The site on IF-1, a translation initiation factor from flowering plants (Mesangiospermae), posed a problem of mixed chemistry. Tyrosines, a methionine and a leucine offered surface to bury, but they lay among arginines, serines and an aspartate, which give up water at a cost unless a polar partner replaces it. The binder facing this surface was a helical miniprotein of 75 residues. Every complex described here was modeled, and every binding outcome is a prediction, not a measurement.

Target sequence: MKEQKWSHEGLITESLPNGMFWVRLDNEDLILGYVSGRIRRSFISILPGDRVNFGVSHYDSTRGHIIYRLRNKDSND

Starting binder: SEEEEDARDEAAFLAQDLVMDVRGGQYAHALRVLRNIARDPMMARFLRERLERMARTSPLARRVLRQFRRVEAAQ

Computed backbone of the complex, before any changes:
Amino acid sequence: MKEQKWSHEGLITESLPNGMFWVRLDNEDLILGYVSGRIRRSFISILPGDRVNFGVSHYDSTRGHIIYRLRNKDSND
Amino acid sequence: SEEEEDARDEAAFLAQDLVMDVRGGQYAHALRVLRNIARDPMMARFLRERLERMARTSPLARRVLRQFRRVEAAQ
Repeated sequence: MKEQKWSHEGLITESLPNGMFWVRLDNEDLILGYVSGRIRRSFISILPGDRVNFGVSHYDSTRGHIIYRLRNKDSND
Repeated sequence: SEEEEDARDEAAFLAQDLVMDVRGGQYAHALRVLRNIARDPMMARFLRERLERMARTSPLARRVLRQFRRVEAAQ
């Protein structure tokens, strides 16, 4: 696997009940995603307003997963 | 390894999505996803393992697993 255009920055716009999230990518696409098990095991909470690094699935392009929560530049959490 | 753990996590989400797709009647989409996964031997193994576990308590997962085995046998 080489660098492909499937890793994007985005904003969490909505939390869904089944552990999924709506993510608005910087190209303005709205896509549905879920957190990686690594994030779940680290007990990091993902909330609307958080910026994330998001990977589109190589197997299902209508879905993706949240890779990391990004630090806010202002550190105003 | 971290890479294997990440791949197992992805397989778990794909398995859940496939079951939900079948429940919602998205059969053609589910089939396309199964074919894509079958091209990647490591992901196919992790998906099969996850579906085998789910099939013990989920009739829908059993149906997905049966279809996946057919896809794998075809290619």

At the start, the binder's first helix ran past the target's Y34, G37, R38 and Y59. Binder residues N36, I37, D40 and M43 gathered around Y59, while H29 and V33 met the neighboring D60. Each variant was made from the best design so far and compared with it, and substitutions always refer to the binder.

The first variant combined D6F, E10Y and F13Y on the first helix. D6 had grazed the target's R38, E10 had rested against Y59, and F13 had lain on Y34 and V35. Carrying these substitutions, the binder was predicted to attach less firmly. It could not be placed reliably on the target, so there were no new contacts to read. Added aromatic bulk may have crowded the helix face, but no single substitution could be blamed.

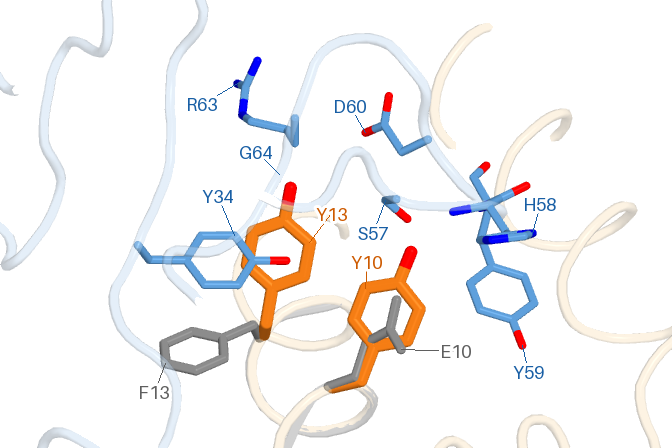
F13Y and E10Y laid onto the earlier design's pose near the target's Y34, S57 and Y59, with old side chains gray, new ones orange and target residues blue. These views use one predicted model apiece and draw its polar contacts as dashes; the discussion ignores those that don't recur across predictions.

G24R and H29K came next. G24 had made no lasting contact, and H29, on the second helix, had formed a hydrogen bond with the target's D60. Edited this way, the binder was expected to bind more strongly, and both substitutions were kept. K29 formed a salt bridge with D60, although it also came near the positive R63, while R24 found no steady partner. Lysine is more reliably charged than histidine, which plausibly suited the aspartate. Replacing a glycine may also have steadied the first helix, so the credit could not be divided.

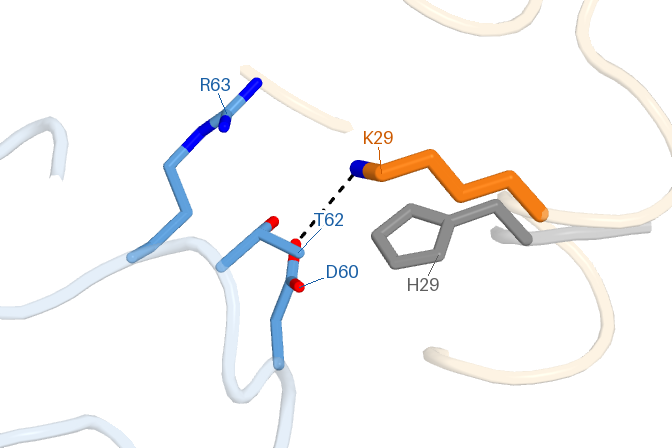
H29K with the target's D60, T62 and R63.

E10S shortened a side chain that now hydrogen-bonded to the target's S57 as well as lying against Y59. The prediction for this variant was much poorer binding. No dependable arrangement of the complex emerged. Serine can form hydrogen bonds, but it probably lacked the reach to meet S57 and cover the tyrosine as glutamate had.

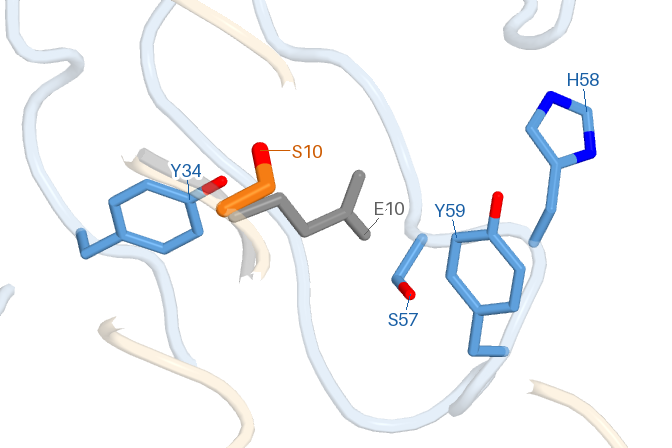
E10S laid onto the earlier design's pose, beside the target's Y34, S57 and Y59.

Another variant joined E2R, D6S and L14I. E2 had formed a salt bridge with the target's R38, D6 had no regular partner, and L14 had leaned on Y59. In short, the computed result was far worse, and the binder's position was left uncertain. E2R put a positive charge where an acid had met an arginine, and isoleucine branches closer to the backbone than leucine. Either could have hurt, but the effects were not separated.

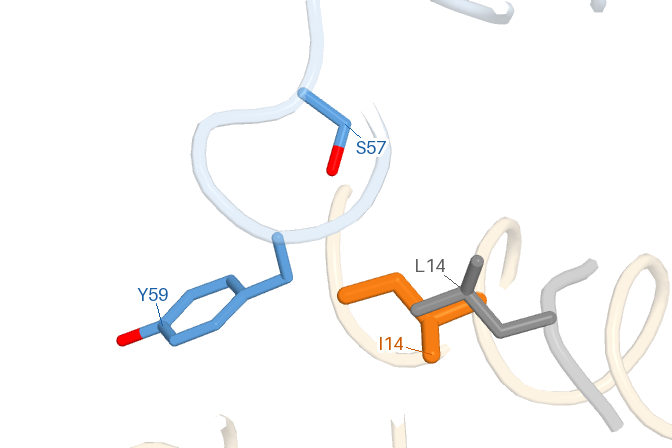
L14I beside the target's S57 and Y59.

E2Y, E10Y and F13Q were then made together. E2 had paired with the target's R38, E10 had engaged S57 and Y59, and F13 had by now settled against M20, Y34 and R63. On evaluation, this binder was predicted to bind far more weakly than the best design so far. The model gave no trustworthy placement. Losing the acids along with a nonpolar ring probably removed too much of what held the first helix down.

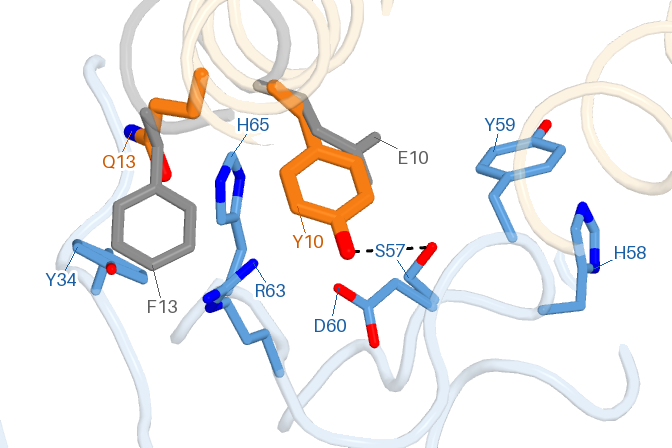
E10Y and F13Q near the target's Y34, S57, Y59 and R63.

The following variant paired E5Q with D40F. E5 had formed a salt bridge with the target's R41, and the binder's D40, in the loop after the second helix, had both touched Y59 and hydrogen-bonded to it. With this pair, the binder was expected to hold on much less firmly, and its docking was unresolved. Glutamine has no charge to offer an arginine, and phenylalanine cannot replace an aspartate's hydrogen bond. Either loss might have been responsible.

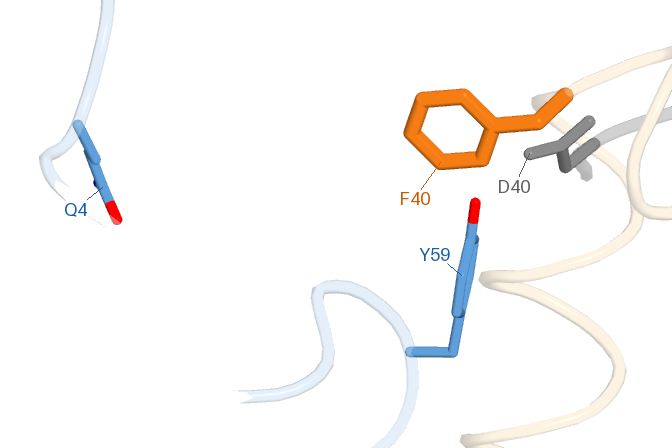
D40F with the target's Q4 and Y59.

E10Y was also tried alone, replacing the glutamate that met the target's S57 and Y59. So edited, the binder was predicted to bind much less strongly, again without a credible binding geometry. This showed that E10Y could do harm without the substitutions that had accompanied it earlier. Tyrosine has a hydroxyl, but its rigid ring probably could not put that group where the carboxylate had been.

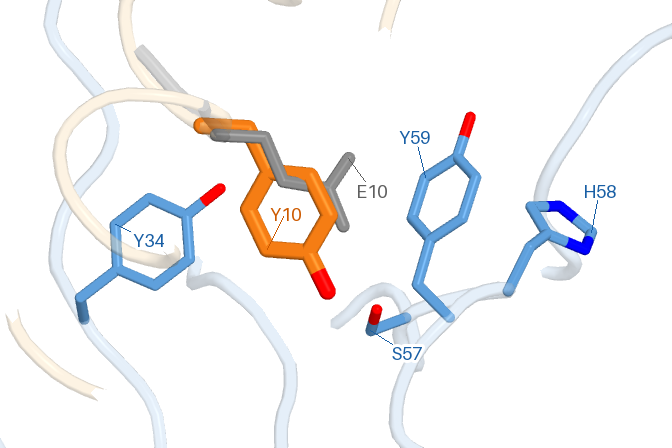
E10Y laid onto the earlier design's pose, near the target's Y34, S57 and Y59.

L14P, D17T and L34F were introduced as a set. L14 had touched the target's Y59, and D17 had formed a salt bridge with R63 while sitting near the like-charged D60. The binder's L34 had no persistent target contact. Here the modeled binding was far poorer, with no reliable complex to inspect. Proline within a helix breaks the backbone hydrogen bonding, making it a natural suspect, though threonine also gave up the charge that had paired with R63.

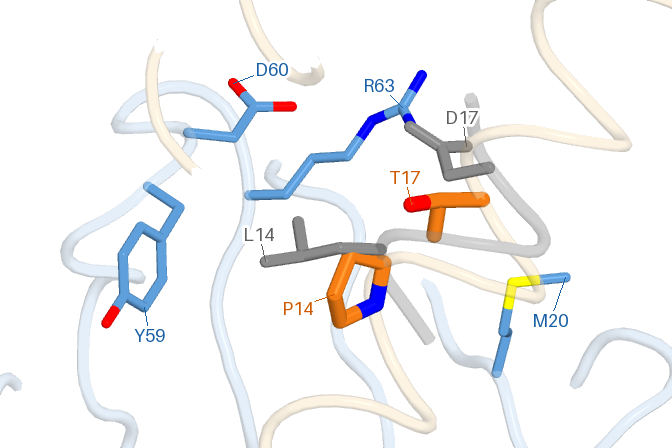
D17T and L14P near the target's M20, Y59, D60 and R63.

D21E, E52R and Q67R changed positions on the first, third and fourth helices, none of which had been in steady contact with the target. In a word, the prediction was better, and all three were carried forward. E21 formed a salt bridge with the target's R63, while R52 and R67 stayed out of the interface. Glutamate's extra methylene likely brought the charge within reach of the arginine. That was the most direct explanation, although the distant substitutions might have contributed through the binder's fold or overall charge.

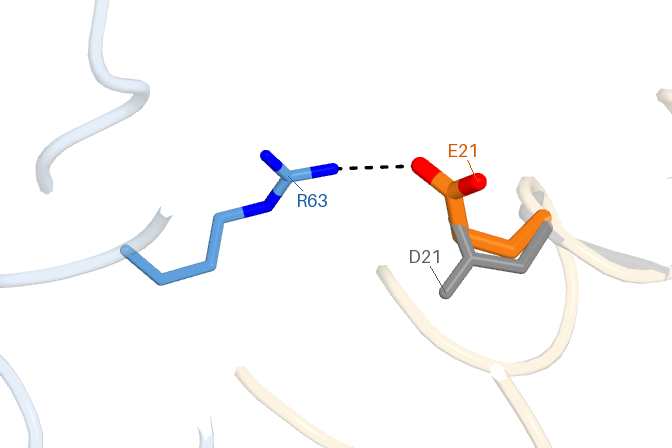
D21E and the target's R63, with the old binder laid onto the new pose.

The next variant carried L14V, D17N and K29H. L14 had rested on the target's Y59, and D17 had lain along R63 and paired with its charge, close to D60. K29 had bridged to D60 and hydrogen-bonded to T62, near R63. Evaluation predicted far weaker binding than for the best design so far, and the binder had no well-defined position. Weakening the charge pairing to both D60 and R63 while shrinking the side chain against Y59 offered a plausible explanation, but only for the group.

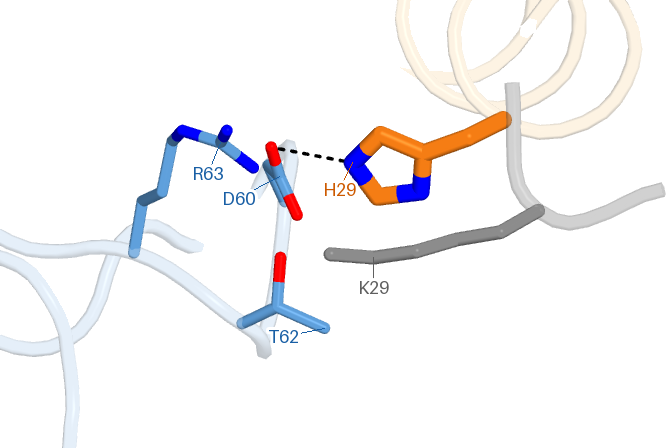
K29H with the target's D60, T62 and R63.

E10M exchanged the glutamate at the target's S57 and Y59 for an uncharged side chain of similar length. Carrying methionine, the binder was predicted to attach far less firmly and could not be docked with any certainty. Together with the serine and tyrosine results, this suggested that neither length nor a hydroxyl was enough. The position seemed to need a carboxylate at the end of a flexible chain.

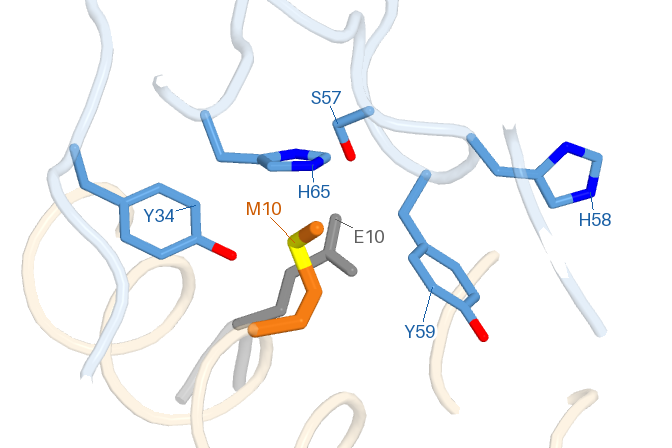
E10M among the target's Y34, S57, Y59 and H65.

L14F altered only the leucine that had been resting against the target's Y59. With this edit, the binder was expected to bind more strongly, and it became the best design so far. F14 kept the contact with Y59 and extended to S57, D60 and R63, while the binder's E10 gained contact with Y34. The broad, flat ring apparently filled space that leucine had left open. Isoleucine, proline and valine offered no such reach, though each had been tested only alongside other substitutions.

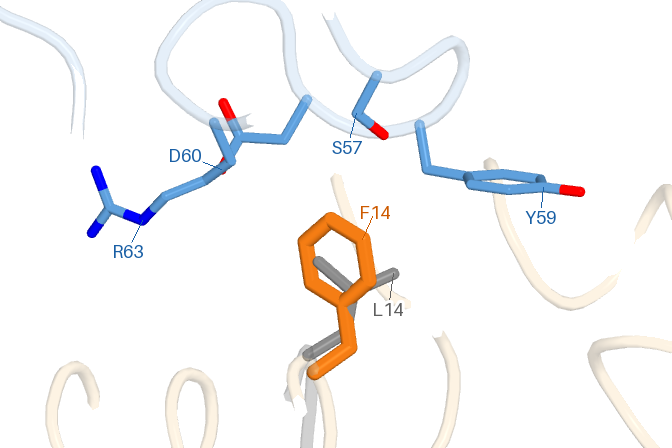
L14F against the target's S57, Y59, D60 and R63.

F13Y, this time alone, added a hydroxyl to a ring that had nestled against the target's M20, L32, Y34 and R63. The predicted binding was much worse. Y13 kept Y34 and made a hydrogen bond to the target's R40, but left M20, L32 and R63. Elsewhere, the binder's E10 lost Y34, F14 lost R63, and E21 replaced D17 as the acid close to D60. The hydroxyl probably fitted poorly in the largely nonpolar patch and shifted the interface, at a cost the new hydrogen bond did not repay.

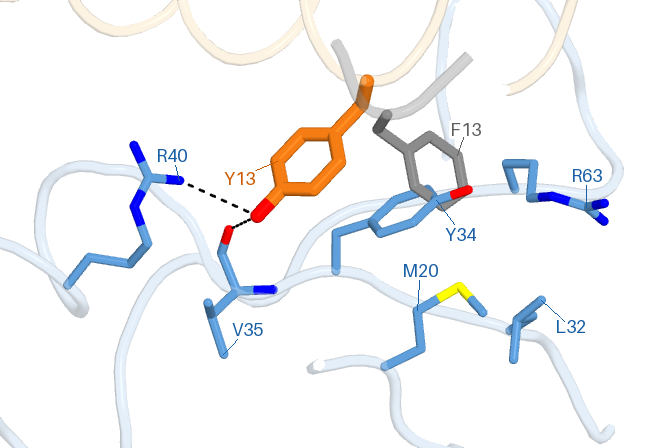
F13Y with the target's M20, L32, Y34, R40 and R63.

D9S replaced an aspartate that had hydrogen-bonded to the backbone of the target's G37. The computed result could be summed up as neutral, and the substitution was not kept. S9 hydrogen-bonded to the target's R40 instead, and the binder's D6 lost a salt bridge it had been making with R38. A small polar residue seemed able to find another partner here, with gains and losses roughly balancing.

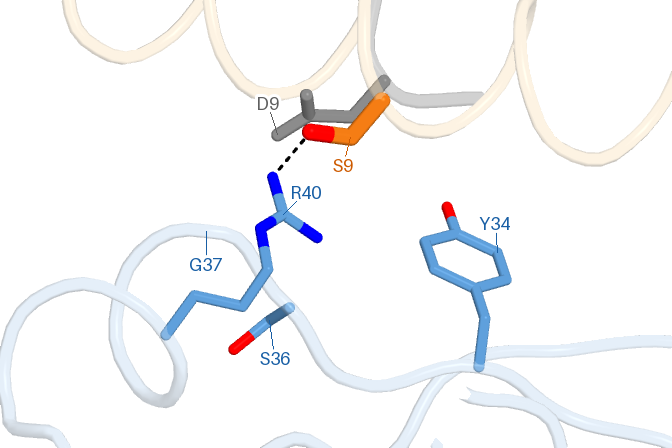
D9S near the target's S36, G37 and R40.

E2P, E10F and Q16R made up a further variant. E2 now only brushed the target's R38, and Q16 lightly touched N18 and M20, whereas E10 lay against Y34 and Y59 and hydrogen-bonded to S57. Once evaluated, this binder was predicted to bind far more weakly than the best design so far. No convincing complex was obtained. Given the single substitutions at position 10, losing that glutamate was the likeliest cause, though the other changes could not be cleared.

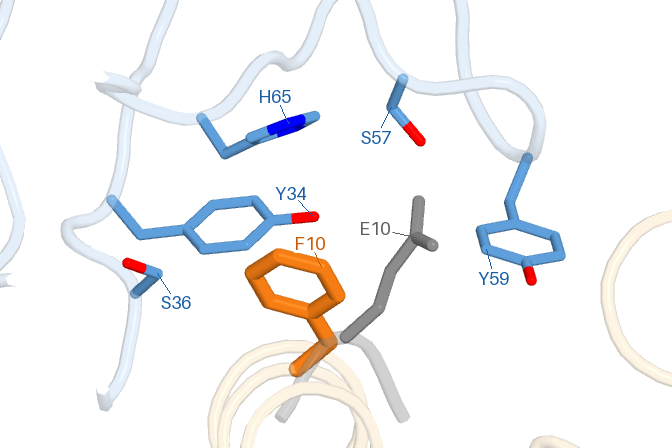
E10F near the target's Y34, S57 and Y59.

D9H was combined with V33Y. D9 had held the backbone of the target's G37, and V33 had sat against D60. Bearing both, the binder was expected to attach much less firmly, and its placement was unreliable. Each substitution put a ring where a compact side chain had met the target, so crowding was plausible. Since serine had been tolerated at position 9, losing the charge there seemed an insufficient explanation.

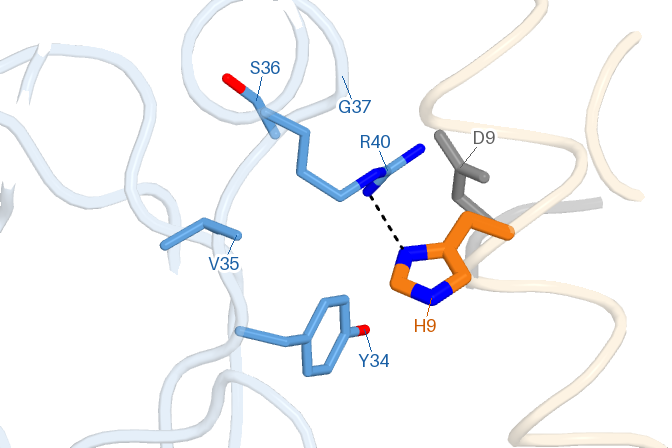
D9H near the target's Y34, G37 and R40.

Q16N, V33L and D40A were tested together. Q16 had skimmed the target's N18 and M20, V33 had touched D60, and the binder's D40 had lain against Y59 and hydrogen-bonded to it. Edited thus, the binder was predicted to bind less strongly. N16 settled on M20, L33 moved from D60 to Y59, and A40 still touched Y59 but without the hydrogen bond. The salt bridges from the binder's D6 to R38 and from K29 to D60 also disappeared. The lost polar contacts probably outweighed the new packing, though no one substitution could be singled out.

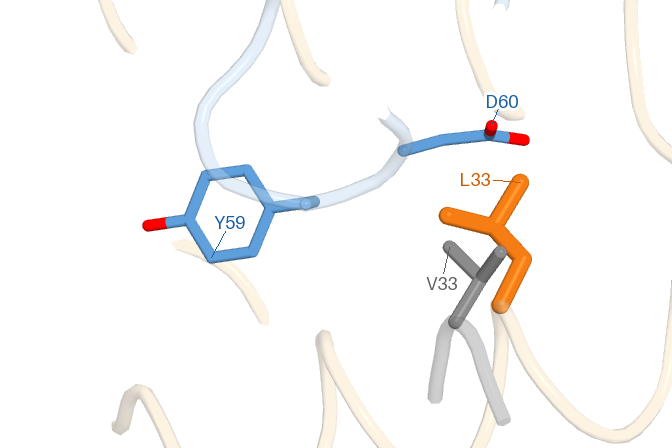
V33L beside the target's Y59 and D60.

The best design overall was the L14F variant, which also carried D21E, G24R, H29K, E52R and Q67R. It was predicted to bind far better than the starting design, and its interface was modeled with confidence.

Final binder: SEEEEDARDEAAFFAQDLVMEVRRGQYAKALRVLRNIARDPMMARFLRERLRRMARTSPLARRVLRRFRRVEAAQ

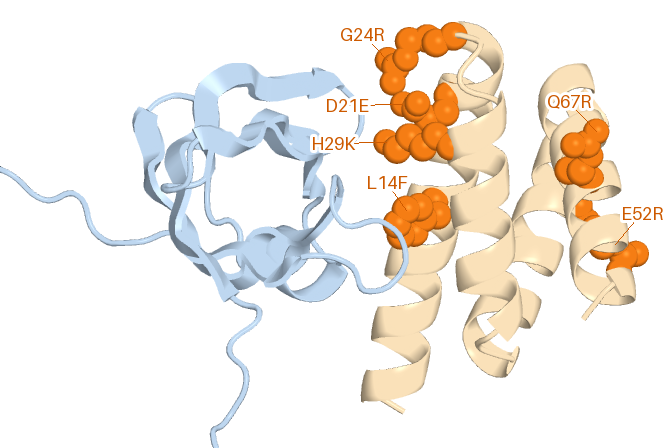
The whole final complex, with the target pale blue, the binder pale orange and the side chains that differ from the start as orange spheres.

The predictions favored a binder built around the target's Y59 and the neighboring Y34 and R63. The clearest evidence concerned three binder positions on the first helix. Position 10 needed glutamate to hydrogen-bond with S57 while lying against both tyrosines. Position 13 preferred phenylalanine against M20, L32, Y34 and R63, and position 14 did best with phenylalanine spanning S57, Y59, D60 and R63. Binder residues N36, I37, D40 and M43 completed the surroundings of Y59, with N36 and D40 supplying hydrogen bonds, though only D40 was varied.

Around this core, the predictions favored matched charges: acids at binder positions 17 and 21 for the target's R63, lysine at 29 for D60, and aspartate at 6 for R38. These preferences, like that for a compact valine at 33, rested on contacts and grouped substitutions and were less certain. Position 9 accepted either aspartate or serine. The changes most clearly to avoid were replacing E10 and adding a hydroxyl to F13. More tentatively, the predictions also discouraged proline or beta-branched residues at 14, rings at 9 and 33, and giving up the hydrogen bond from the binder's D40 to the target's Y59.